Side-chain swaps in a nanobody against a Shinella DUF982 protein

The target is a DUF982 domain-containing protein from Shinella, possibly just one domain of it. The site is a largely hydrophobic patch on its helices, bordered by loops and charged residues.

Target sequence: MKRGQWSEPVTFETQRHGQYRTIASAEEAAGVLIGQWPREDGKALRKACKACLDALEGLGDAETARRAFLRAADEAKVYTCDRDEMPTVRPGED

Starting nanobody: QVQLVESGGGLVQAGGSLRLSCTASGRIDSRFVMAWFRQAPGKERDRVSAILLANGVKWYHDSVKGRFTISRDNAKNTVYLQMNSLKPEDTAVYYCAAIEFAGLYDGTRKYYWGQGTQVTVSS

A model of the two together, with the target as the first chain:
Amino acid sequence: MKRGQWSEPVTFETQRHGQYRTIASAEEAAGVLIGQWPREDGKALRKACKACLDALEGLGDAETARRAFLRAADEAKVYTCDRDEMPTVRPGED
Amino acid sequence: QVQLVESGGGLVQAGGSLRLSCTASGRIDSRFVMAWFRQAPGKERDRVSAILLANGVKWYHDSVKGRFTISRDNAKNTVYLQMNSLKPEDTAVYYCAAIEFAGLYDGTRKYYWGQGTQVTVSS
Repeated sequence: MKRGQWSEPVTFETQRHGQYRTIASAEEAAGVLIGQWPREDGKALRKACKACLDALEGLGDAETARRAFLRAADEAKVYTCDRDEMPTVRPGED
Repeated sequence: QVQLVESGGGLVQAGGSLRLSCTASGRIDSRFVMAWFRQAPGKERDRVSAILLANGVKWYHDSVKGRFTISRDNAKNTVYLQMNSLKPEDTAVYYCAAIEFAGLYDGTRKYYWGQGTQVTVSS
């Protein structure tokens, strides 16, 4: 099992409209955050980076990283939904 | 406190390959991201690839995906950029960089930079 595994995945819309990705761990969230993020500033973004790293290092719990990632997505106006909450139009593809 | 030493640049024909190396010394640990940037004349410095030392998760700019591979040697604090199928537009000075992951988006934190190594891809 990957370190930092979440009990529920997160599906979010990428910077390409209508394209979705699904992640399920602090490891995968860290991979998103080290790439290109829509807003490269913000308190929630910095907290998400720290929470993800803490979870990967065994110093924080995985669910804290999940919540921090969701708050960073909200801060950056990234659309998110859980798999169970996906609109009937299209499920997450990753 | 962190020092980065790059090597492996040079002149190569289009379609060829090069491997860049970057060795970190000083206080580097699992909390760091190491990255490759490049800057062509008259252009801004662009991030090419990155790797989080804690778990090896990687990122690539779309312009290099499928051609470049970032990797690390866990024993030596060294990262590599394997550059295949090189194109003239890959010509740039390539810089190795390091920053704590928690500071990646913190404006009060700055990257540590290597000296840069020239990569020139001829037609």

Numbering runs sequentially along each chain, without an antibody scheme. All structures and binding effects here are computed, and none has been measured.

At the start, binder F101 in CDR3 lies against target A30, L33, I34, C49 and L53, while binder Y105 meets target E40 and L45. In CDR2, binder W59 covers target I34, G35 and Q36. Each trial is compared with the incumbent, the best design so far.

Trial 1, S30T+F101L, is strongly disfavored by the calculation. Binder S30 in CDR1 had hydrogen-bonded to target E57, and F101 had covered the hydrophobic patch. The variant has no reliable pose, so its contacts cannot tell us which swap is responsible.

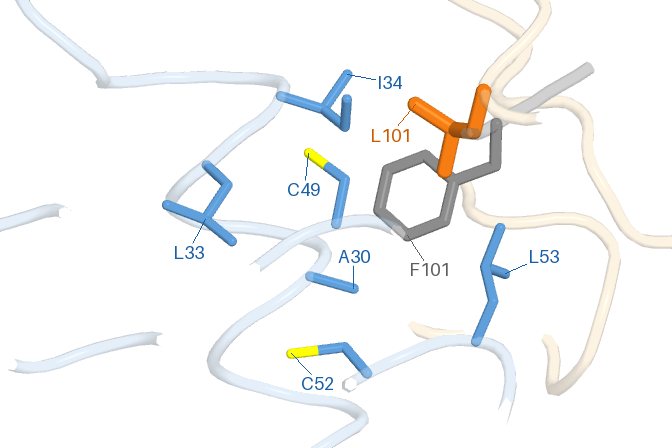
F101L near target A30, L33, I34, C49 and L53, with the old side chain gray, the new one orange and target residues blue. Here and below, any dashes link polar atoms that lie close in one sampled model; the description keeps to bonds found in a majority of the models.

With A54L+N55R in trial 2, the modelled interface improves. Both CDR2 positions previously only grazed the target. Leucine now rests against target L56 and E57, while arginine forms a salt bridge with target E27 and a hydrogen bond to the L56 backbone. Longer reach and complementary charge plausibly outweigh the loss of binder S30's hydrogen bond, though neither swap is isolated. This becomes the incumbent.

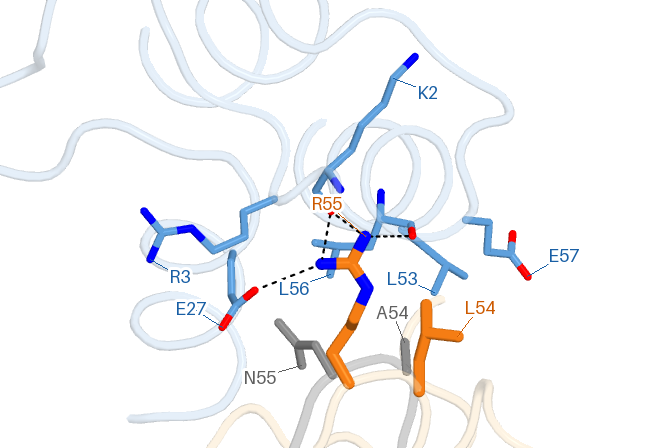
A54L+N55R beside target E27, L53, L56 and E57.

Trial 3, F101L+Y105G, gives a much poorer predicted binder. Leucine loses target A30 and L33. Glycine gives up the tyrosine's hydrogen bonds to the target L33 and G35 backbone and its packing on L33, E40, L45 and C49. The pose shifts, and new salt bridges elsewhere apparently cannot replace the two rings.

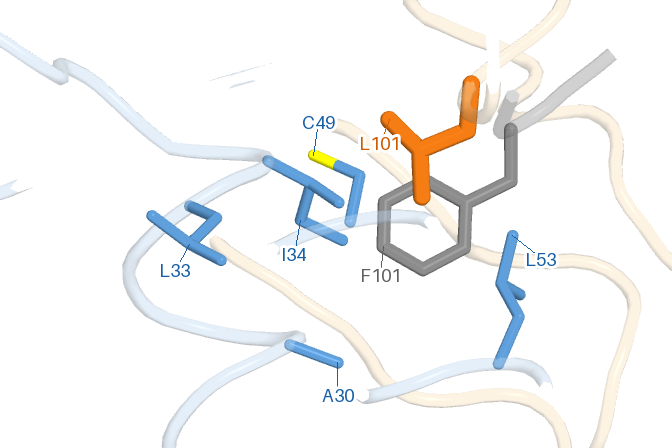
F101L with target A30, L33, I34, C49 and L53.

Trial 4 is A102T, which is expected to help. The incumbent's alanine has no lasting contact, whereas threonine packs against target K50. A modest addition of CDR3 bulk seems to suit the lysine's aliphatic stem, even though binder framework residue R47 loses a hydrogen bond to the target I34 backbone. The incumbent now carries A54L+N55R+A102T.

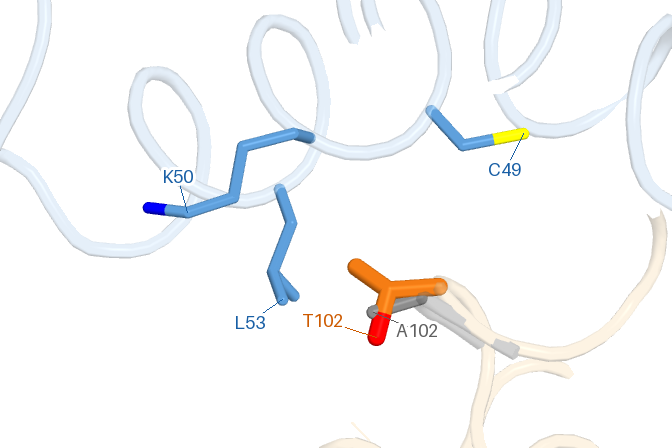
A102T next to target C49, K50 and L53.

In trial 5, A50M+V57Y, the modelled interface deteriorates sharply. Methionine meets target I34, just as alanine did. Tyrosine keeps valine's contact with target E27 but loses A30, and binder Y105 comes off target W37. These CDR2 positions may lack room for larger side chains.

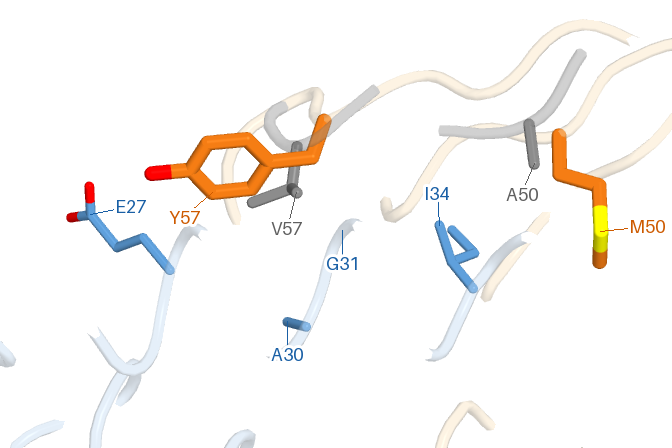
A50M+V57Y near target E27, A30, G31 and I34.

L104S+R109F, trial 6, is expected to hurt badly. In CDR3, serine abandons leucine's hydrophobic contact with target I34. Phenylalanine replaces an unengaged arginine and reaches target D41, L45, R46 and C49, but binder Y105 loses its backbone hydrogen bond and its W37 contact. The new packing may come at the tyrosine's expense.

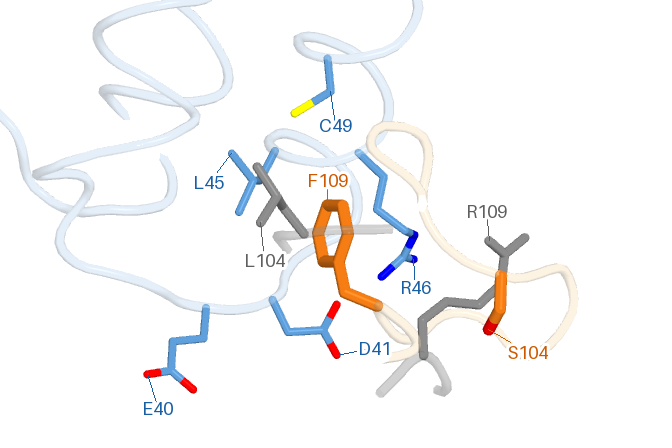
L104S+R109F with target E40, D41, L45, R46 and C49, the old binder laid onto the new pose.

Trial 7 combines F101L+L104S, and the calculation heavily disfavors it. Of the phenylalanine's partners, leucine retains only target C49. Serine trades packing on target I34 for a backbone hydrogen bond with R46, and the pose shifts. Both positions have left I34, which suggests that its hydrophobic cover matters.

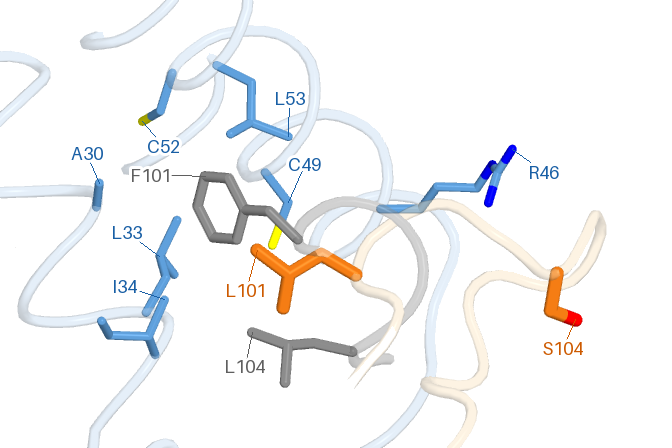
F101L+L104S among target A30, L33, I34, R46, C49 and L53.

Trial 8, E100D+R109F, is a far poorer predicted binder. Neither acid at binder position 100 holds a steady contact, while F109 adds packing on target L45 and R46. The pose moves, taking binder V57 and F101 off target A30 and binder T102 off target K50, perhaps because CDR3 sits differently.

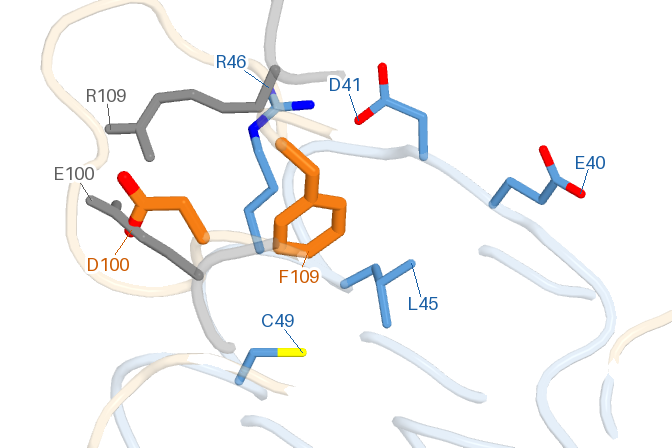
E100D+R109F near target E40, D41, L45, R46 and C49, the old binder laid onto the new pose.

Trial 9 takes R109F alone, and the modelled interface deteriorates greatly. The ring again reaches target L45 and R46, while binder F101 loses target L33. This swap is thus enough for a large predicted loss, so the companion swaps in trials 6 and 8 cannot be judged separately. Arginine may support the loop or suit the nearby target acids E40 and D41 without a steady contact.

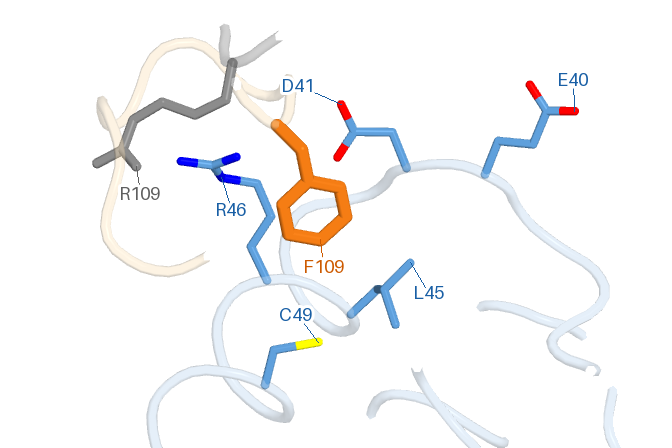
R109F by target E40, D41, L45, R46 and C49, the old binder laid onto the new pose.

In trial 10, L104V+Y105W is strongly disfavored by the calculation. The shorter valine no longer reaches target I34. Tryptophan keeps target E40 and L45 and adds D41 and R46, but loses W37, C49 and the hydrogen bond to the L33 backbone. Hydrophobic and aromatic character alone seem insufficient here.

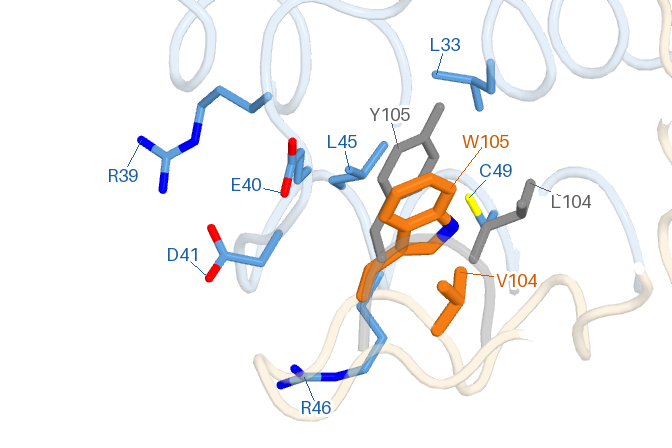
L104V+Y105W with target L33, E40, D41, L45, R46 and C49.

A50M by itself, trial 11, is expected to hurt substantially. Both side chains touch target I34 and nothing else changes, so the contacts do not explain the result. Crowding is one possibility. This swap could also account for trial 5, leaving V57Y unresolved.

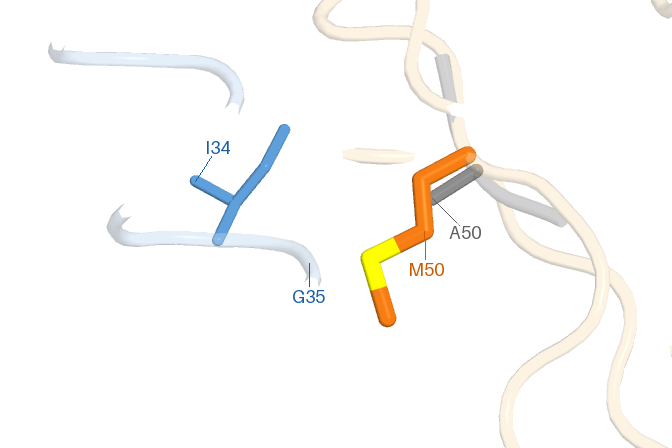
A50M beside target I34 and G35.

Trial 12, T102W, yields a much poorer predicted binder. Tryptophan keeps threonine's contact with target K50 and adds L53, so lost packing is no explanation. With threonine also ahead of alanine, I infer that this position suits a little bulk but not a large ring.

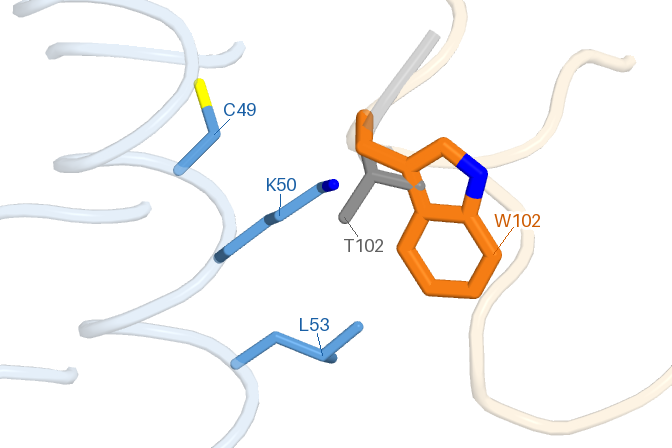
T102W against target C49, K50 and L53.

With Y105D+R109F in trial 13, the modelled interface deteriorates severely. Aspartate replaces the tyrosine's packing and its bond to target L33 with a backbone hydrogen bond to target R46. F109 again meets target L45 and R46, and the shifted pose weakens binder F101's coverage. An acid near target E40 seems unsuitable, but R109F confounds the comparison.

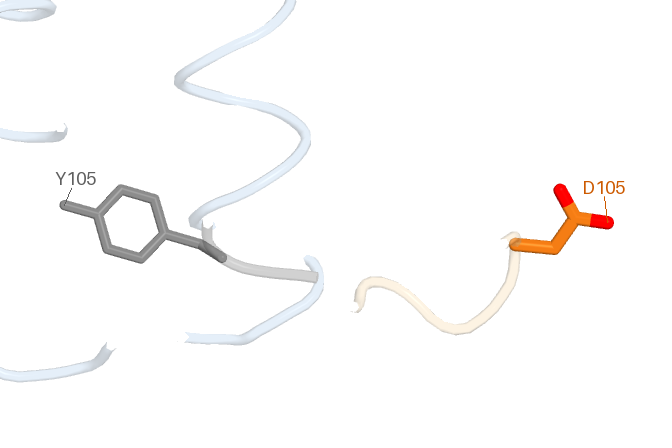
Y105D, with the old binder laid onto the new pose and no target residue close enough to draw.

Trial 14, F101L+Y111R, is expected to hurt a great deal. Arginine replaces an unengaged CDR3 tyrosine and gains a salt bridge and backbone hydrogen bond with target E40. However, L101 keeps only target C49 and L53, and binder W59 and L104 also leave target I34. A peripheral charge pair apparently cannot offset that lost packing.

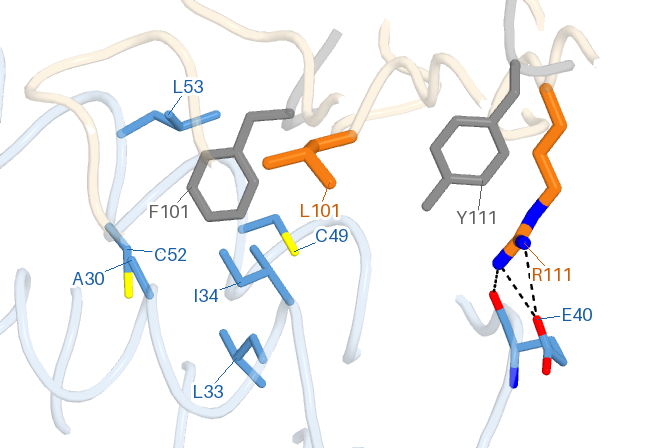
F101L+Y111R with target A30, L33, I34, E40, C49 and L53.

The calculation strongly disfavors W59T in trial 15. Tryptophan had spanned target I34, G35 and Q36, whereas threonine meets target K50 in a different pose altogether. The broad indole probably helps set the nanobody's orientation.

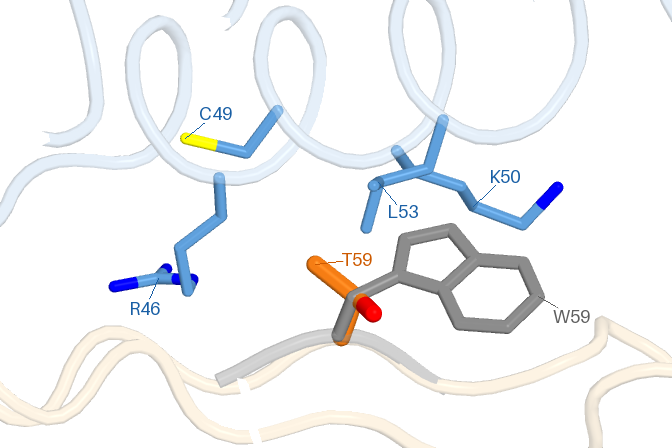
W59T near target R46, C49, K50 and L53, the old binder laid onto the new pose.

Trial 16, R31S+Y105T, makes a far poorer predicted binder. In CDR1, serine only brushes target L53, where arginine had packed. Threonine touches target L45 and R46 but loses W37, E40, C49 and the L33 hydrogen bond. Both swaps shorten the reach, and either could contribute.

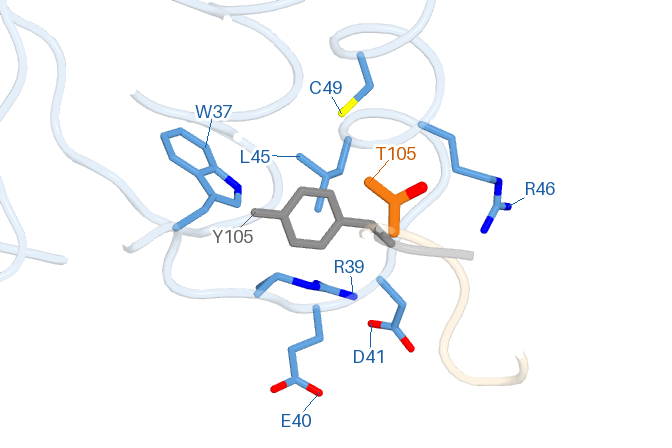
Y105T among target W37, E40, D41, L45, R46 and C49.

The best design overall is A54L+N55R+A102T, a far better predicted binder than the start, with a confidently modelled interface.

Final nanobody: QVQLVESGGGLVQAGGSLRLSCTASGRIDSRFVMAWFRQAPGKERDRVSAILLLRGVKWYHDSVKGRFTISRDNAKNTVYLQMNSLKPEDTAVYYCAAIEFTGLYDGTRKYYWGQGTQVTVSS

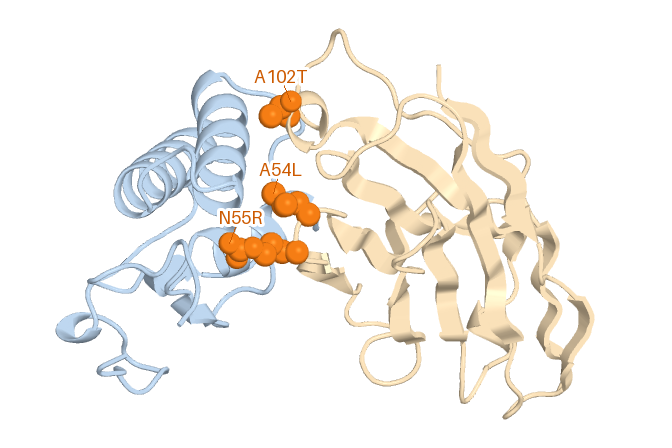
The whole final complex, with the target pale blue, the binder pale orange and the changed side chains as orange spheres.

The predictions favor thorough hydrophobic cover of target I34 and its neighbors. Binder F101 spans the patch from target A30 to L53, with binder V33, A50, W59 and L104 also meeting I34. Binder Y105 combines ring packing on target W37, E40, L45 and C49 with a hydrogen bond to the L33 backbone. Keep the tryptophan at binder position 59, and preferably F101, L104 and Y105, although those were only changed in paired swaps.

At the rim, the calculation favors a compact threonine at binder position 102 against target K50, and leucine at 54 together with arginine at 55, reaching target L56, E57 and E27. That arginine also lies near target R3, a possible source of repulsion. Avoid methionine at binder position 50, tryptophan at 102 and phenylalanine at 109, each disfavored on its own, and be wary of new peripheral contacts that cost packing at the center.